User: The target is a transcriptional repressor from Bacillota.

Target sequence: MKKLNNWEKETLNLIENVIDKNGYKATSQRREILYIFIKHNQKHLSAEEVYEYVKQEGIGLATVYRNIKIFVDLDILKEIRVDDTNYYELKMYGKKPLHIHFQCENCGCIEDILDQDIILEYLRINRLIEDKQSCEIFDMDIMFHGLCKDCIKE

Starting minibinder: GLSPEEREEFAAFLEEVRARAKREAPSLRSENSDMSPEQEEFYREIFEEARAKGFSEQQALAALLEVYGLFPELRLSSLADVLERILEEEAQ

The two are predicted to dock like this:
Amino acid sequence: MKKLNNWEKETLNLIENVIDKNGYKATSQRREILYIFIKHNQKHLSAEEVYEYVKQEGIGLATVYRNIKIFVDLDILKEIRVDDTNYYELKMYGKKPLHIHFQCENCGCIEDILDQDIILEYLRINRLIEDKQSCEIFDMDIMFHGLCKDCIKE
Amino acid sequence: GLSPEEREEFAAFLEEVRARAKREAPSLRSENSDMSPEQEEFYREIFEEARAKGFSEQQALAALLEVYGLFPELRLSSLADVLERILEEEAQ
């Protein structure tokens, strides 16, 4: 049952990191519910349908609703109303979006660098690193430190 | 700057791209860390559709980066190679 391909494993890990960073524990019950959404990531599932998959694990319908609510609040699931029933689907969280951050050392402001040309240049650098370090790179986090526009003029 | 109407059109396009990627990503996923020909074709089709609708090269690239996270198995260098090939084809 818990046979996950590489994408499914990485997706579960990324989602559990989101849950952990927001003050929730990655419990076995949460993991079982997430597993259902990951294995059925191309489907819309009602809470009742999810319950049918996990009830043999001793997970009650109320627990399913509670965790789905958390996942919707954390933007892990998208809620879709069809007729009188709410359905849920994974928002396809694989890797986190590539973010380049800048922090001003004077005022402390944090800005995102979203320019696509800049992001593409940093994607290209991974080839050089892989060649020189004989490694494979699947993700990166970049934080620049400096002076923002307003603090330069001081 | 984009007009409010242009921003709405691009946002609607991005939502359609996300929906298409969600439908197709499971069949396109592979065990390899390099982008497959099928994944590259998927990216090329999105880029070309964006350009055909009149969106800028930067907007078309942003659309590709919206779906990047749906393939967590890919090496970043492989993604960069595909994006470079697509951009070079556009310049020709």
């Amino acid at each position: 049952m818990k046979k996950l391909n590489n994408w499914e494993k990485e997706t579960l890990n990324l989602i559990e990191n989101v849950i952990d960073k927001n003050g929730y524990k990655a419990t076995s019950q949460r993991r079982e519910i997430l597993y259902i959404f990951i294995k059925h990531n191309q489907k819309h599932l009602s809470a009742e349908e999810v319950y049918e998959y996990v009830k043999q694990e001793g997970i009650g319908l109320a627990t399913v609703y509670r965790n789905i609510k958390i996942f919707v609040d954390l933007d892990i699931l998208k809620e879709i109303r069809v007729d009188d029933t709410n359905y849920y689907e994974l928002k396809m969280y694989g890797k986190k979006p590539l973010h380049i951050h800048f922090q001003c050392e004077n005022c402390g402001c944090i800005e995102d660098i979203l320019d696509q040309d800049i992001i593409l240049e940093y994607l290209r650098i991974n080839r050089l690193i892989e060649d020189k370090q004989s490694c494979e790179i699947f993700d990166m986090d970049i934080m620049f430190h400096g002076l923002c526009k307003d603090c330069i003029k001081e | 700057g984009l007009s409010p109407e242009e921003r709405e059109e691009f946002a609607a396009f991005l939502e359609e791209v996300r929906a298409r990627a969600k439908r197709e990503a499971p069949s396109l996923r592979s065990e390899n860390s390099d982008m497959s020909p099928e994944q590259e074709e998927f990216y090329r089709e999105i880029f070309e559709e964006a350009r055909a609708k009149g969106f800028s090269e930067q907007q078309a690239l942003a659309a590709l980066l919206e779906v990047y996270g749906l393939f967590p198995e890919l090496r970043l260098s492989s993604l960069a190679d595909v994006l470079e090939r697509i951009l070079e084809e556009e310049a020709q």

Model: All structures and binding effects here are computed rather than measured.

User: Round one changes binder arginine 75 to tryptophan. Is the predicted effect on affinity positive, negative, or null?

Model: Negative. This loop arginine forms a salt bridge with target Glu130 and lies against Glu136 and Phe138. Tryptophan yields no reliable pose, plausibly because it cannot supply that charge pair.

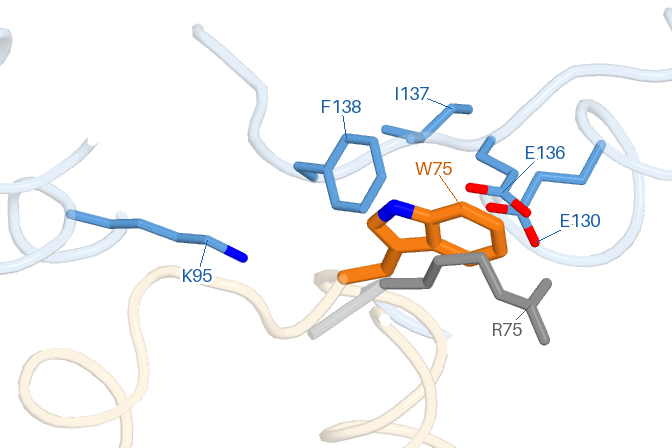
Arginine 75 to tryptophan, overlaid on the parent's pose near target Glu130 and Phe138, with the old side chain gray, the new orange and target residues blue. Throughout, dashed lines are the polar contacts of just the one model drawn; the description keeps to bonds found in a majority of the models.

User: How do arginine 29 to lysine and alanine 80 to tyrosine alter recognition of the target?

Model: Predicted recognition is about unchanged, so the parent stays. On helix 4, Tyr80 reaches beyond target Leu123 to Arg124 and Arg127. However, the pose shifts, loop residue 29 leaves target Trp7, and binder Glu84 loses its salt bridge to Arg124. Gains and losses may cancel.

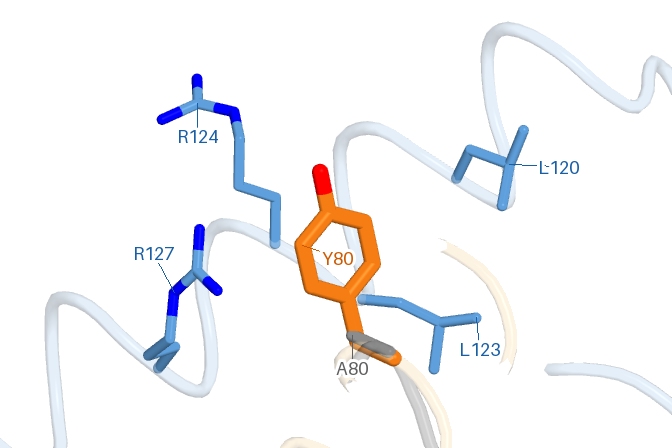
Alanine 80 to tyrosine, near target Leu123, Arg124 and Arg127.

User: Good or bad for binding: leucine 74 to valine?

Model: Good, as modelled, and this becomes the parent. The loop leucine grazes target Ile137 and Phe138, and valine only Phe138. The pose shifts, but these faint contacts don't explain the gain.

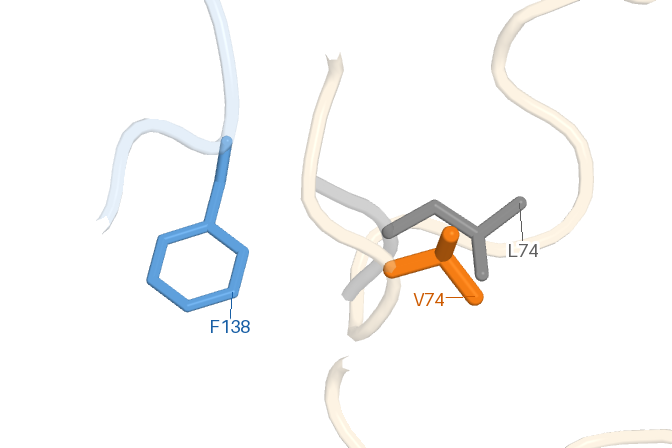
Leucine 74 to valine, beside target Phe138.

User: What is the effect on affinity of lysine 22 to phenylalanine with alanine 80 to leucine?

Model: Positive in the prediction, and both carry forward. On helix 1, Phe22 keeps target Tyr93 but gives up Leu14. Leu80 adds target Arg124 and Arg127 to alanine's contact with Leu123, probably covering the arginines' nonpolar stems. Binder Glu84 also pairs with Arg127. This round cannot separate the edits.

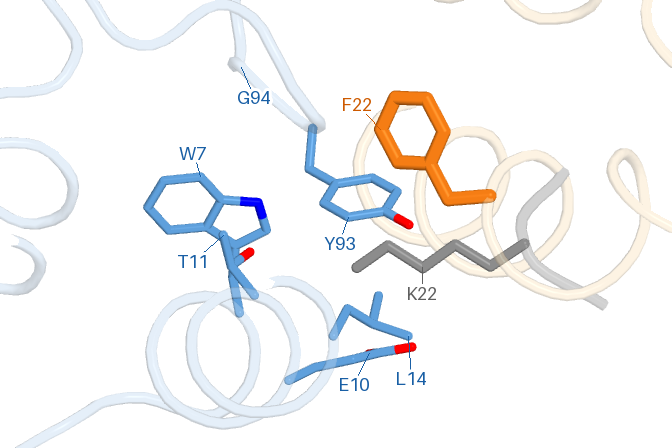
Lysine 22 to phenylalanine, near target Leu14 and Tyr93.

User: How does leucine 61 to arginine alter recognition?

Model: Modelled recognition is about the same, so leucine stays. From helix 3, it rests against target Gln116. Arginine adds a hydrogen bond there and a salt bridge to target Asp117, which may only repay the cost of shedding water.

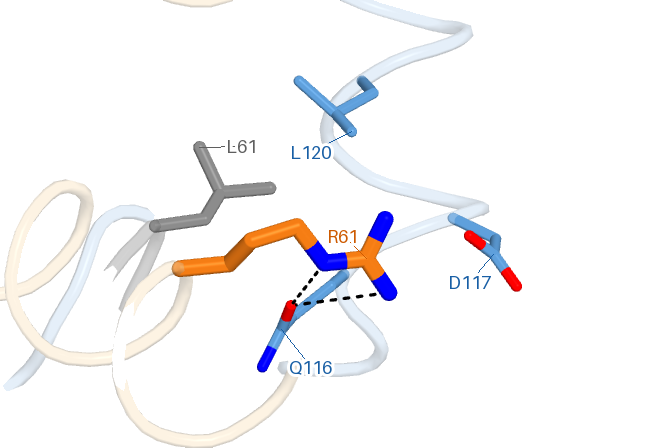
Leucine 61 to arginine, near target Gln116 and Asp117.

User: Is arginine 75 to serine good or bad for binding?

Model: Bad, by prediction. Serine still touches target Phe138 but loses Glu136 and the Glu130 salt bridge. The pose shifts, and binder Phe22 leaves target Tyr93. With small and bulky replacements both faring worse, arginine's charge and reach seem important.

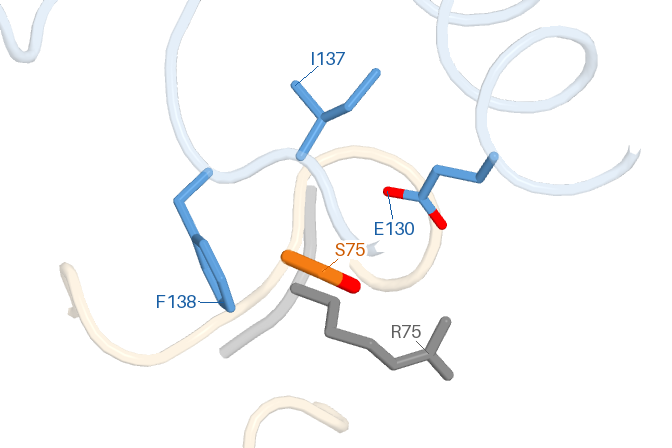
Arginine 75 to serine, near target Glu130 and Phe138.

User: Positive, negative, or null for affinity: phenylalanine 22 to arginine?

Model: Essentially null, as computed, and the parent stays. Arginine trades target Tyr93 for Trp7, Glu10 and Leu14, while binder Leu70 picks up Tyr93. This position appears to tolerate quite different chemistry.

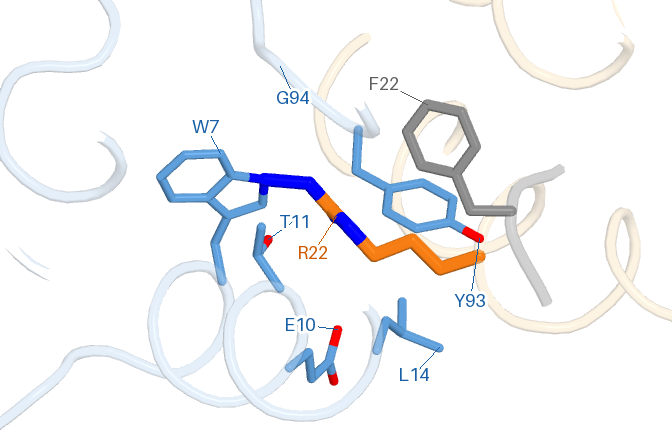
Phenylalanine 22 to arginine, near target Trp7, Glu10, Leu14 and Tyr93.

User: What happens to recognition with leucine 61 to phenylalanine and glutamate 84 to alanine?

Model: It is predicted to worsen. Phe61 keeps target Gln116 and adds Leu120, but Ala84, on helix 4, forfeits salt bridges to target Arg124 and Arg127. Removing an acid from this basic patch is the likelier cause, though neither edit is isolated.

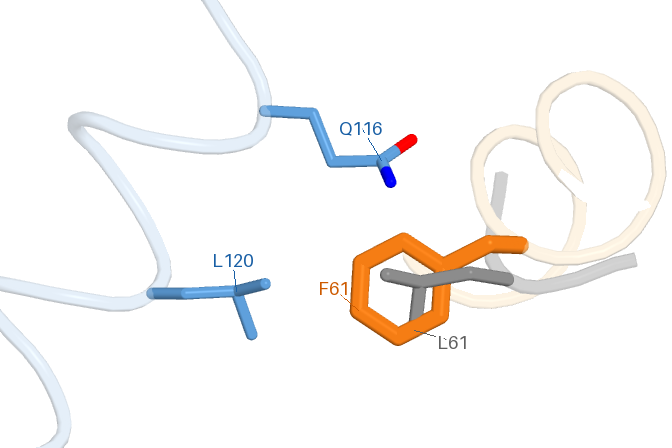
Leucine 61 to phenylalanine, near target Gln116 and Leu120.

User: Good or bad: leucine 76 to phenylalanine with isoleucine 86 to leucine?

Model: Bad for predicted binding. Both sit on helix 4, where residue 86 makes no lasting target contact either way. Leu76 nestles against target Leu123, Phe138, Asp139 and Met140, with a backbone hydrogen bond to Ile137. Phenylalanine keeps these and also presses on target Leu98, Asn126 and Ile137. The ring may crowd the site, though the other edit could contribute.

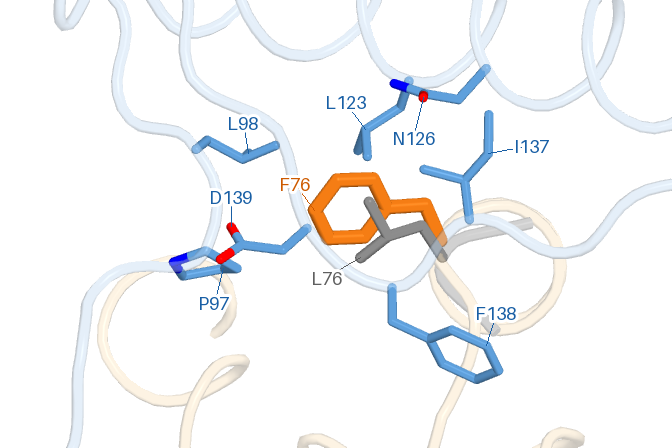
Leucine 76 to phenylalanine, near target Leu98, Leu123 and Asn126.

User: How does affinity respond to phenylalanine 22 to arginine with leucine 80 to alanine?

Model: Negatively, in the prediction. Arg22 forms a salt bridge with target Glu10, but Ala80 retains only target Leu123, and binder Glu84 loses target Arg127. Since Arg22 alone is about neutral, the loss points to Leu80.

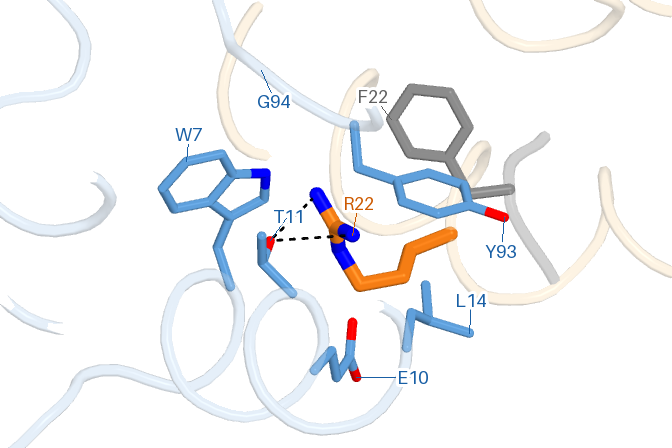
Phenylalanine 22 to arginine, near target Trp7 and Glu10.

User: How do arginine 18 to serine and leucine 61 to tyrosine alter recognition?

Model: Computed recognition worsens. On helix 1, Arg18 lies against target Trp7 and Lys95, whereas serine only brushes Lys95. Tyr61, like leucine, contacts just target Gln116, and binder Leu65 loses its backbone hydrogen bond to target Leu98. Either edit could be responsible.

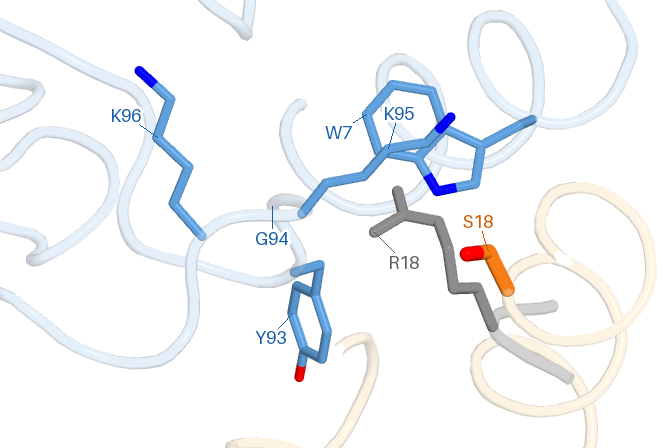
Arginine 18 to serine, near target Trp7 and Lys95.

User: Good or bad for binding: arginine 75 to proline?

Model: Bad, as modelled. Proline preserves the contacts with target Glu136 and Phe138 but not the Glu130 salt bridge, again implicating charge. It may also constrain the loop, and binder Ser33 loses its contact with Phe138.

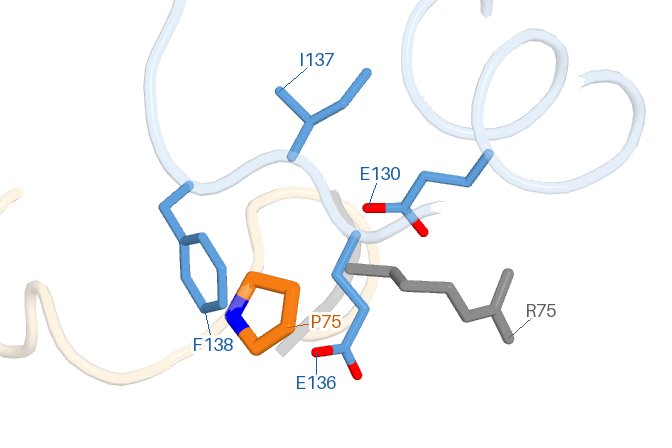
Arginine 75 to proline, near target Glu130, Glu136 and Phe138.

User: Is leucine 65 to asparagine with serine 77 to aspartate positive, negative, or null?

Model: About null for predicted affinity, so neither is kept. On helix 3, Asn65 leaves target Gln116 for Pro97 and still hydrogen bonds to Leu98. On helix 4, Asp77 gains a salt bridge with target Arg127, but replaces serine's hydrogen bond to Glu130 with a close like charge, perhaps offsetting the gain.

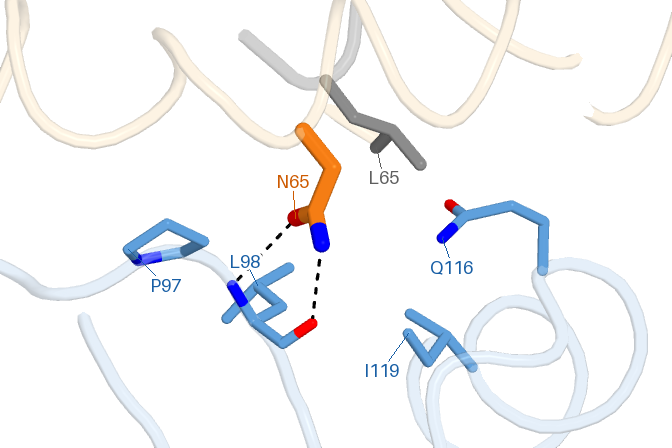
Leucine 65 to asparagine, near target Pro97 and Leu98.

User: What does valine 74 to leucine do to recognition?

Model: Predicted recognition worsens, agreeing with round three. Both residues merely skim target Phe138. Other binder residues lose contacts with target Lys95 and Leu98, suggesting an indirect effect on how the binder sits.

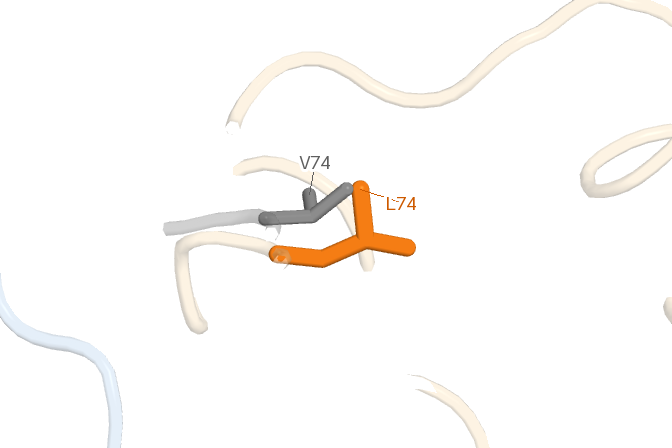
Valine 74 to leucine, with no target residue close enough to draw.

User: Good or bad: leucine 61 to phenylalanine with leucine 76 to threonine?

Model: Good for predicted binding, and both are kept. Phe61 extends from target Gln116 onto nonpolar Ile119 and Leu120. Thr76 gives up target Asp139 and Met140 but keeps the backbone pairing with Ile137, while its hydroxyl hydrogen bonds to Asn126 and the Ile137 backbone. A small polar residue seems to suit these partners, though neither edit can take sole credit.

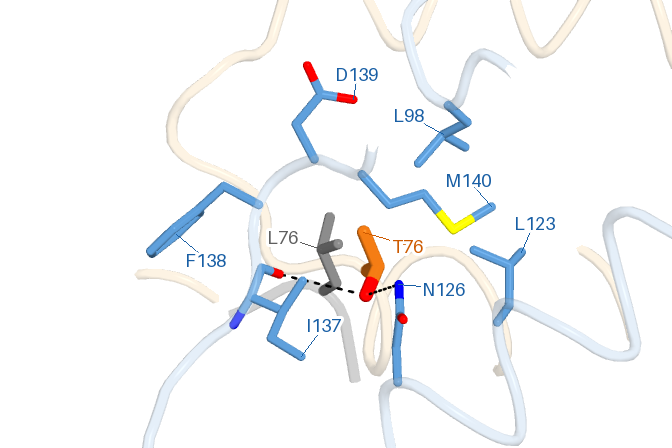
Leucine 76 to threonine, near target Leu123, Asn126 and Ile137.

User: Which design is best overall?

Model: The one carrying Phe22, Phe61, Val74, Thr76 and Leu80, which is predicted to bind far better than the start, with a confidently modelled interface.

Its sequence: GLSPEEREEFAAFLEEVRARAFREAPSLRSENSDMSPEQEEFYREIFEEARAKGFSEQQAFAALLEVYGLFPEVRTSSLLDVLERILEEEAQ

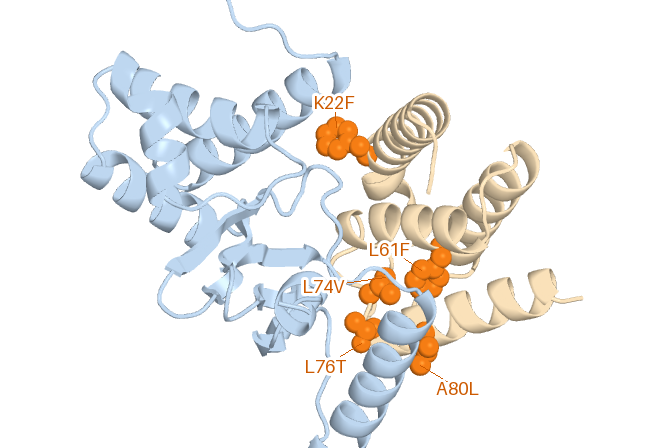
The final complex, with the target pale blue, the binder pale orange and side chains that differ from the start as orange spheres.

User: What does this target want from a binder?

Model: The predictions favor nonpolar packing flanked by complementary charges. Binder Phe61, Leu80 and Leu83 cover target Ile119, Leu120 and Leu123. Binder Arg75 pairs with target Glu130, while binder Asp81 and Glu84 meet target Arg127 and Arg124. Alongside Phe61, a hydrogen-bonding threonine suits binder position 76. Valine is preferred to leucine at 74, and position 22 is more permissive.

The predictions disfavor replacing Arg75 or shrinking Leu80 to alanine. Less certainly, because those edits come paired, they argue against an aromatic ring at 76, removing the acid at 84, or combining Ser18 with Tyr61.